User: The target is an anti-sigma factor antagonist from unclassified Bacteroidota, possibly just one domain of it. Where does this 70-residue minibinder sit?

Target sequence: MEIKTEKRDSVVILSVSGRIDVNISTQLEKEVVSNIESNNINIIVDCTNLDYISSSGLRVLLLGLKKTTALKGNFILCNLNKNIAEIFDISGFTSIFKICENVEQAINSLG

Starting binder: SPTLEEIEEFFEFLDEARKLMEEHGISEKTFRRFEKLVYKYLRETGSHKKAIKKAEKRLKRLIEIQKALQ

Predicted complex (target, then binder):
């Protein structure tokens, strides 16, 4: 599955894998929004197995950041491979997102 | 550094471009090539606004060509 959800204590970990194209981006948006609507406002996106993400998928991450920030929550990205990190650098994501090396670092940053 | 608003406008532009291309029957493969070109413009200019301006010109041309093929 391209998107898996795990809840740990006060955070939700969204694991994204493979190719997040336009269709999967719709599924990602539903998952992000449903978690925020359930008052899960600390979200970690684990990109360990992410190979490709469309601009539609990137737009969903931006939506998640905006919604969690408005609720005084956090939206953290981690485990970016070199190709994904380059797109994030170019797009300007590195200036507005918190990006951690791995999930444990992301969890600890909340503490 | 780009502002959140500048980044938002950039991705909104890409989403609007995708929808416009779809409306004119332009393939998703062609949109992905356009998307890569817009990232190239962003890399070259260092500016989301300038990249959008260059991309708008290219988008208009793509739509005009597609209409002419109808």
């Amino acid at each position: 599955m391209e998107i898996k959800t795990e809840k740990r204590d006060s955070v939700v970990i969204l694991s994204v894998s493979g190719r997040i194209d336009v269709n999967i981006s719709t599924q990602l948006e539903k998952e992000v929004v449903s978690n925020i609507e359930s008052n899960n406002i600390n979200i970690i996106v684990d990109c360990t197995n992410l190979d490709y993400i469309s601009s539609s998928g990137l737009r969903v991450l931006l939506l998640g950041l905006k919604k969690t920030t408005a609720l005084k929550g956090n939206f953290i990205l981690c485990n970016l491979n070199k190709n994904i990190a380059e797109i994030f650098d170019i797009s300007g994501f590195t200036s507005i997102f918190k990006i951690c090396e791995n999930v444990e670092q992301a969890i600890n940053s909340l503490g | 550094s780009p502002t959140l608003e500048e980044i938002e406008e950039f991705f909104e532009f890409l989403d609007e471009a995708r929808k416009l291309m779809e409306e004119h029957g332009i393939s998703e493969k062609t949109f992905r090539r356009f998307e890569k070109l817009v990232y190239k413009y962003l890399r070259e200019t260092g500016s989301h606004k300038k990249a959008i301006k260059k991309a708008e010109k290219r988008l208009k041309r793509l739509i005009e060509i597609q209409k002419a093929l109808q």

Model: It lies across a mostly helical surface. Target Leu58, Leu62, Ile87, Ile90, Phe93 and Ile96 form a hydrophobic patch, with Arg19, Val22, Tyr52, Ser55, Arg59 and Lys66 around it. All structures and binding changes here are computed, not measured.

User: In the first round, is the target bound less tightly after the binder edit R32E?

Model: No, the prediction is tighter binding. Binder Arg32, in helix 2, only grazes target Tyr52. Glu32 rests against that ring and forms a salt bridge with target Arg19, so the charge reversal probably suits this spot. Binder Glu28 also gains contact with target Val22, though it nears the similarly charged target Asp21. This design becomes the current lead.

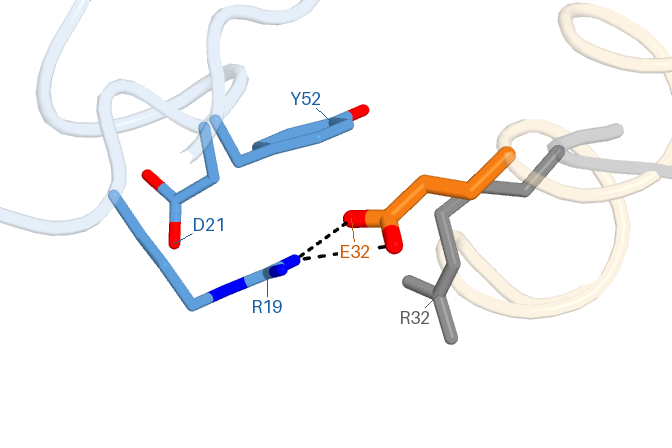
R32E beside target Arg19, Asp21 and Tyr52, with the old side chain gray, the new one orange and target residues blue. In every panel, a dashed line is a polar contact in that particular model; some don't hold up in repeat predictions, and the text doesn't count them.

User: What is the expected outcome of F11Y, relative to the current lead?

Model: Binding is likely impaired. Binder Phe11, in helix 1, nestles among target Ser55, Leu58, Arg59, Ser91 and Phe93. Tyrosine keeps these neighbors and adds target Leu62, so lost contacts are not the explanation. Burying a hydroxyl without a hydrogen-bond partner may be the cost.

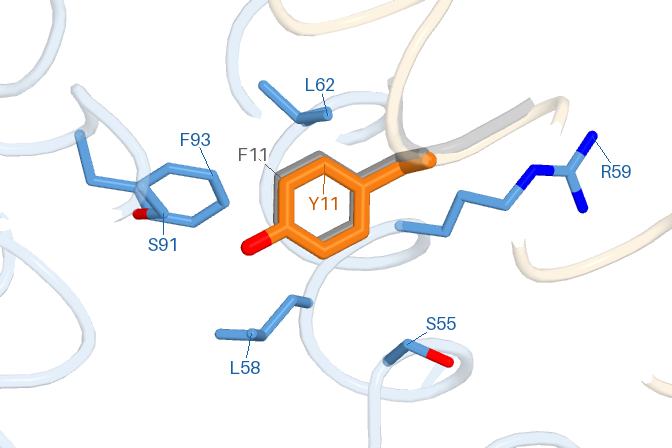
F11Y among target Ser55, Leu58, Arg59, Leu62, Ser91 and Phe93.

User: Do L4Y, F11M, L14V and E28N together reduce affinity?

Model: Yes, predicted affinity drops sharply. Binder Tyr4 gains contacts with target Leu62, Leu65 and Lys66, and Val14 still meets target Ser55. But Met11 loses target Ser55, Ser91 and Phe93, Asn28 leaves target Val22, and binder Glu8 loses its salt bridge to target Lys66. No single edit can be blamed.

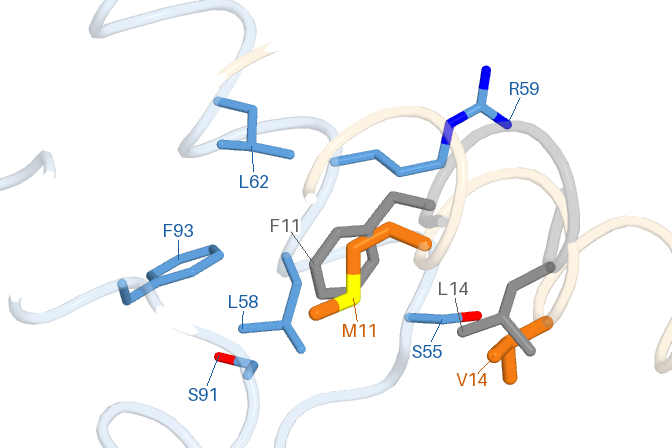
F11M and L14V near target Ser55, Leu58, Arg59, Leu62, Ser91 and Phe93.

User: How does binding shift, if at all, with F31L, Y39E and L42E?

Model: It shifts far downward in the prediction, and the binder cannot be placed reliably. In the current lead, these helix 2 residues meet the target: Phe31 brushes Ser55, Tyr39 covers Ile87 and Leu42 covers Ile90. Putting carboxylates against two isoleucines is plausibly costly, but there are no trustworthy new contacts to check.

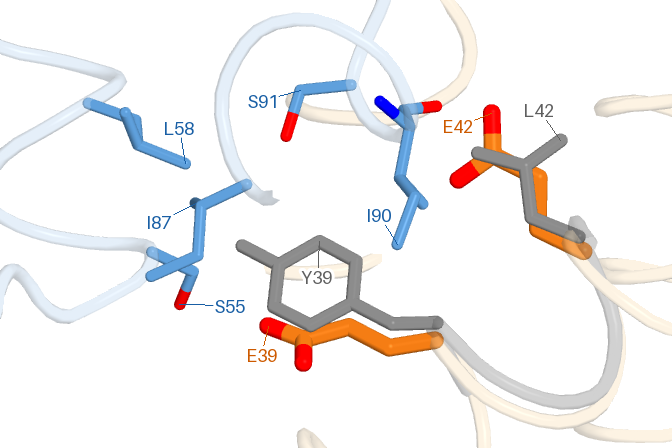
Y39E and L42E with target Ser55, Leu58, Ile87, Ile90 and Ser91.

User: Is the target held less tightly after F11I, E28I and E32P?

Model: Yes, much less tightly, as modelled. Binder Ile11 keeps hydrophobic contacts but misses target Ser55 and Ser91. Ile28 loses target Val22, while Pro32 gives up target Arg19 and Tyr52. Proline also lacks the backbone NH that a helix relies on, so it may distort helix 2.

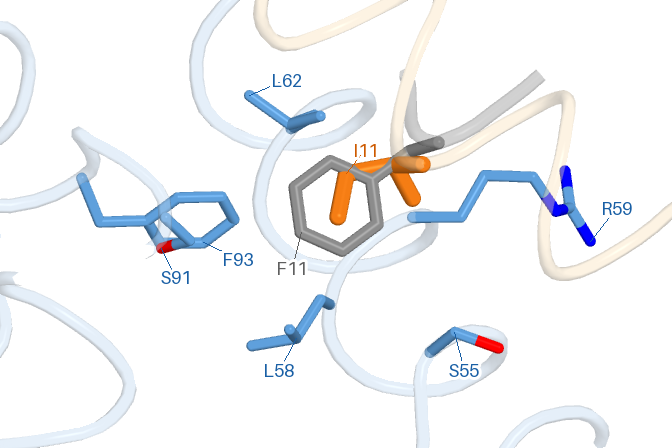
F11I among target Ser55, Leu58, Arg59, Leu62, Ser91 and Phe93.

User: What is expected of P2D, F11E, E28K and E32R?

Model: Binding is likely to be severely impaired. Binder Glu11 brings a charge beside target Leu58 and Leu62 and loses target Phe93. Arg32 faces target Arg19, replacing attraction with probable repulsion. Lys28 leaves target Val22, and Asp2 drops the old proline's faint contact with target Gly92 and Ser95.

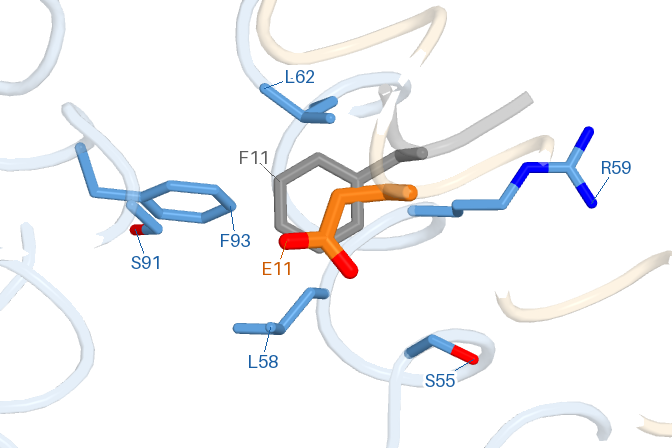
F11E with target Ser55, Leu58, Arg59, Leu62, Ser91 and Phe93.

User: Do E12V, R18E and R43K lower affinity?

Model: Yes, computed affinity falls steeply. Binder Val12 cannot keep the salt bridge that Glu12 makes with target Arg59, and binder Glu28 slips off target Val22. Glu18 stays on Val22 and adds a hydrogen bond to target Ser56, while Lys43 preserves a salt bridge with target Glu86 and reaches target Ile90. Those gains apparently do not cover the losses.

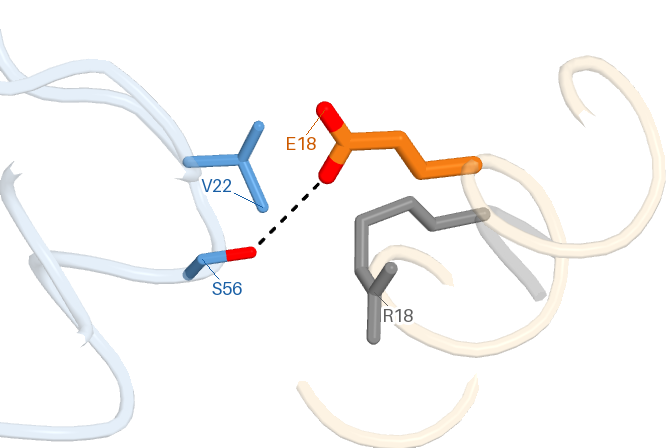
R18E beside target Val22 and Ser56.

User: Which way, if any, does F31H move binding?

Model: Downward, according to the prediction. Binder Phe31 only skims target Ser55, and histidine makes no lasting contact. Nearby, binder Glu28 loses its backbone hydrogen bond and side-chain contact with target Val22. The more hydrophobic ring may help position this part of helix 2.

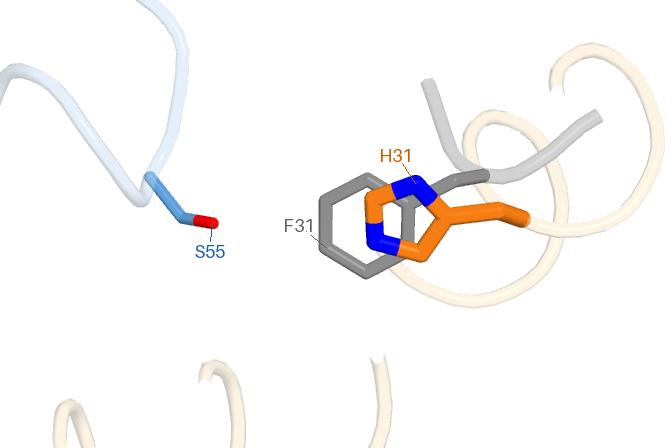
F31H near target Ser55.

User: Is binding looser after E12L, E32A and E35D?

Model: Yes, it is predicted to be looser. Binder Leu12 and Ala32 forfeit the salt bridges to target Arg59 and Arg19. The shorter Asp35 still hydrogen-bonds to target Ser55 but no longer to Tyr52. Binder Tyr39 gains target Ser55 and Leu58, seemingly too little to compensate.

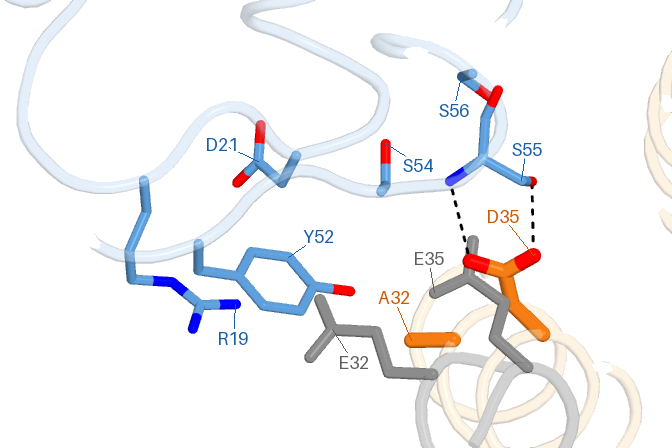
E35D and E32A with target Arg19, Asp21, Tyr52, Ser54, Ser55 and Ser56.

User: How are P2L, F11R, E35D and Y39F expected to compare with the current lead?

Model: Binding is likely far weaker, and no dependable arrangement of the complex emerges. Charged binder Arg11 is a natural suspect, since the phenylalanine it replaces lies against target Leu58, Phe93 and positive Arg59. That remains an inference, as the other edits also alter residues near the target.

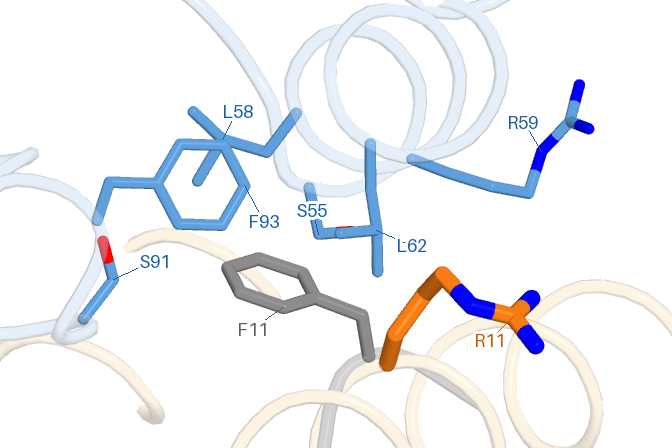
F11R with target Ser55, Leu58, Arg59, Leu62, Ser91 and Phe93.

User: Do L4V, E8A, R18H and R43F reduce affinity?

Model: Yes, modelled affinity decreases greatly. Binder Ala8 and Phe43 remove salt bridges to target Lys66 and Glu86, although Phe43 now leans on target Ile90. Val4 meets target Ile96, and His18 stays against target Val22, which binder Glu28 loses. The contacts do not show which change matters most.

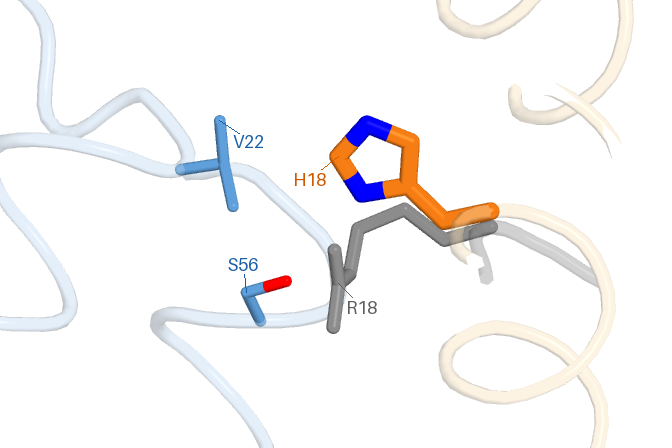
R18H beside target Val22 and Ser56.

User: Does binding shift with L14S alone?

Model: It shifts strongly downward in the prediction. Binder Leu14, in helix 1, presses against target Ser55, which the small, polar serine scarcely reaches. Binder Glu28 also loses its hydrogen bond to target Val22, and Glu32 leaves target Tyr52. Hydrophobic bulk here probably supports the neighboring interface too.

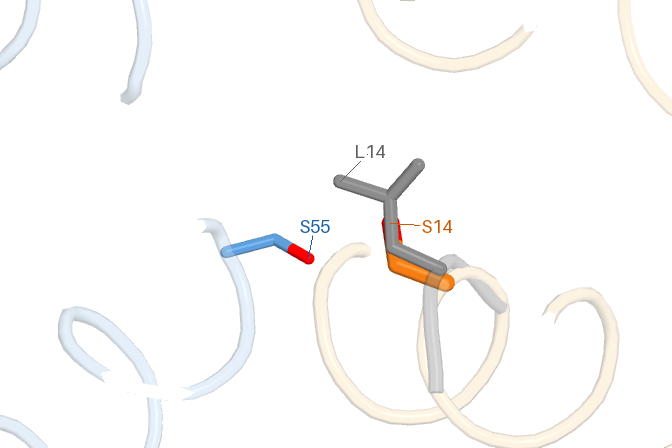
L14S beside target Ser55.

User: Is the target bound less tightly after F11L, E28R and E35D?

Model: No, about equally tightly, as computed. Binder Leu11 stays against target Ser55, Leu58 and Phe93, Arg28 touches target Val22, and Asp35 keeps its hydrogen bonds to Ser55. Binder Glu32 trades target Arg19 and Tyr52 for the backbone of Val22, which binder Phe31 also reaches. Gains and losses seem to balance, and the current lead stays.

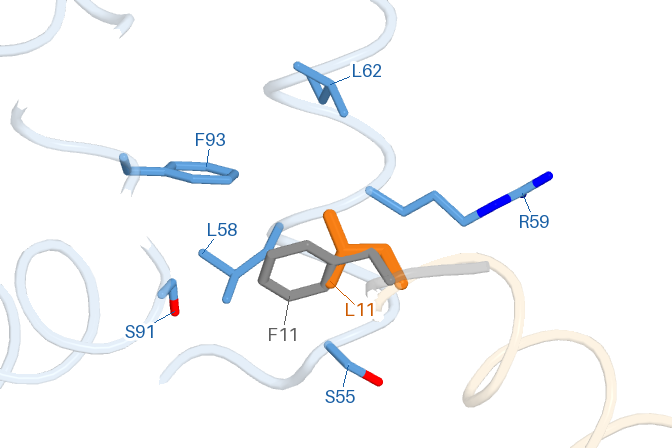
F11L among target Ser55, Leu58, Arg59, Leu62, Ser91 and Phe93.

User: What is the expected effect of E12D, R18Y and R43K?

Model: Binding is likely improved. Binder Asp12 keeps the salt bridge to target Arg59, Tyr18 offers target Val22 a ring in place of a charged chain, and Lys43 adds target Ile90 while holding Glu86. R43K also appears in an earlier, much poorer design, so it guarantees nothing alone. All three edits carry forward into the current lead.

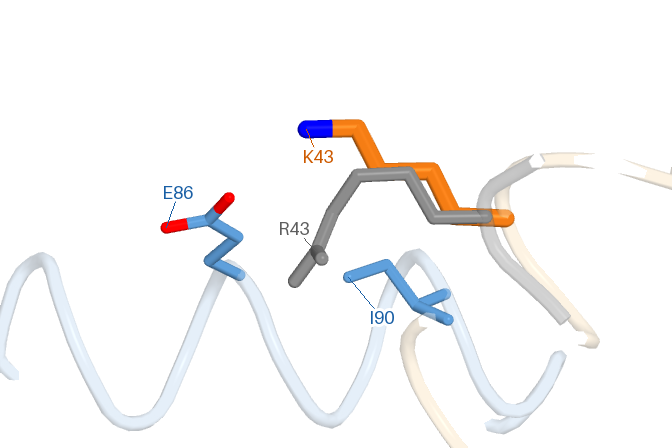
R43K beside target Glu86 and Ile90.

User: Does E8A by itself reduce affinity?

Model: No, predicted affinity seems steady. Binder Ala8, in helix 1, loses the salt bridge to target Lys66, while binder Leu4 picks up contact with that lysine. The bridge appears dispensable here, which suggests E8A is not the main cause of the earlier drop involving it. The current lead keeps Glu8.

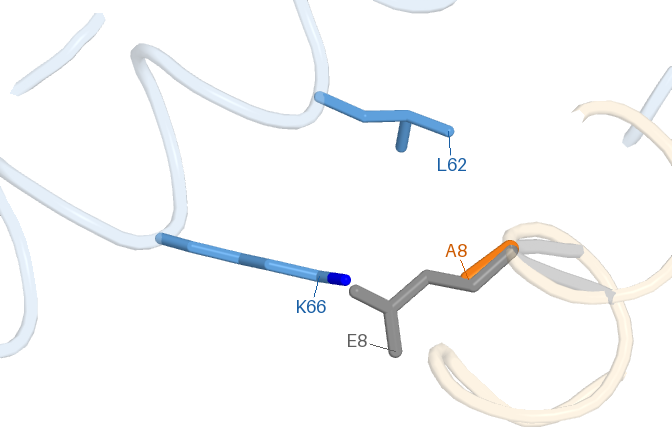
E8A near target Leu62 and Lys66.

User: How does binding respond to E8D, F11Y and D15Q?

Model: It is predicted to shift downward. Binder Asp8 still pairs with target Lys66, and Tyr11 has the same neighbors as phenylalanine. Gln15 exchanges a salt bridge with target Arg59 for a hydrogen bond to target Ser56. Since F11Y is unfavorable alone, the cost of that exchange is unclear.

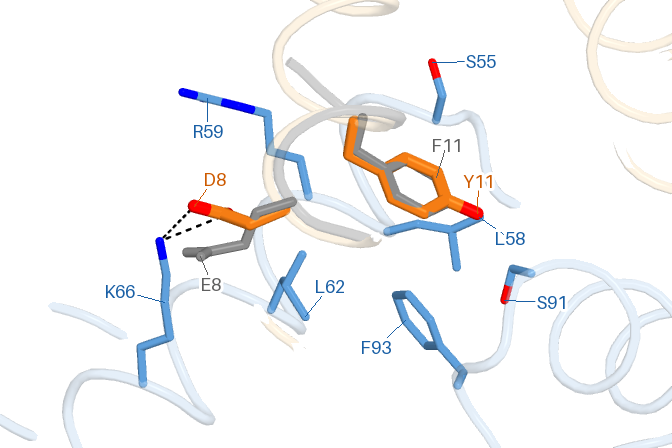
F11Y and E8D with target Ser55, Leu58, Arg59, Leu62, Lys66, Ser91 and Phe93.

User: Is the target held less tightly after E35G?

Model: Yes, far less tightly in the prediction. Binder Glu35 hydrogen-bonds to target Tyr52 and to both the side chain and backbone of Ser55. Glycine loses all of this and may loosen helix 2. The salt bridge from binder Glu32 to target Arg19 also disappears, suggesting that Glu35 anchors its neighbors.

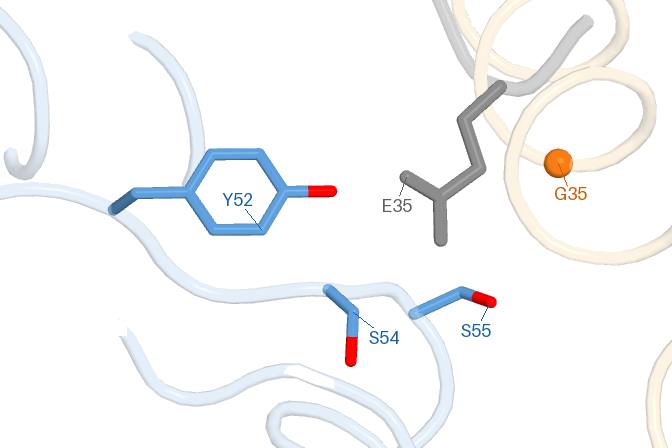
E35G near target Tyr52, Ser54 and Ser55.

User: What is expected of L14M, E28L, L37I and R58E?

Model: Binding is likely improved, and this becomes the current lead. Binder Leu28 gives up a backbone hydrogen bond but rests on target Val22 and Asp21, plausibly relieving the repulsion between Glu28 and Asp21. Binder Phe31 also reaches Val22, although binder Glu32 now nears Asp21. Met14 maintains contact with target Ser55, while binder Ile37 and Glu58 stay off the interface. The credit cannot be divided among these edits.

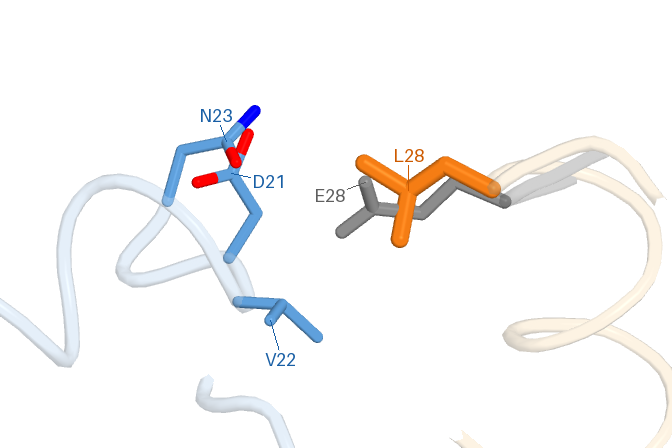
E28L beside target Asp21, Val22 and Asn23.

User: Which design is best overall?

Model: That one, which carries E12D, L14M, R18Y, E28L, R32E, L37I, R43K and R58E. It is predicted to bind far better than the starting design, with a confidently modelled interface.

Final binder: SPTLEEIEEFFDFMDEAYKLMEEHGISLKTFERFEKIVYKYLKETGSHKKAIKKAEKELKRLIEIQKALQ

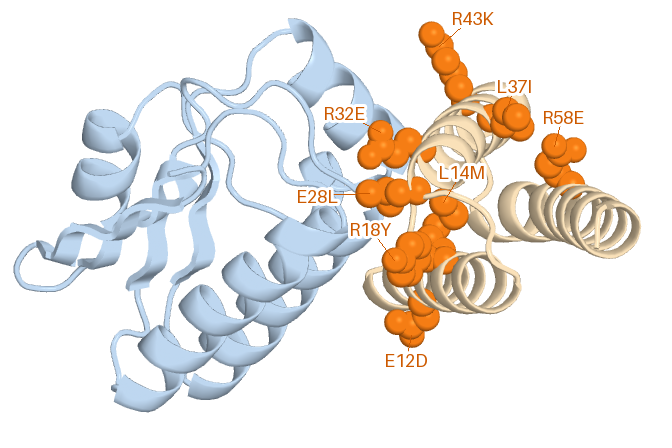
The final complex, with the target pale blue, the binder pale orange and side chains that differ from the start as orange spheres.

User: What does this target want from a binder?

Model: The predictions favor a hydrophobic center. Binder Phe11 sits against target Leu58, Leu62 and Phe93, with leucine tolerated in one combination. Binder Ile7, Tyr39 and Leu42 cover the rest of the patch, and binder position 14 needs a sizable nonpolar side chain over target Ser55. Around target Val22, the best design uses Tyr18, Leu28 and Phe31, though only the last has support from a single edit.

Around that center, they favor matched polar partners: binder Glu35 for target Tyr52 and Ser55, Glu32 for target Arg19, acids at binder positions 12 and 15 for target Arg59, and a base at 43 for target Glu86. The salt bridge to target Lys66 looks optional.

They disfavor tyrosine at binder position 11, serine at 14, histidine at 31, arginine at 32 and glycine at 35. On the weaker evidence of combined edits, also avoid proline in helix 2 and charges against the hydrophobic patch.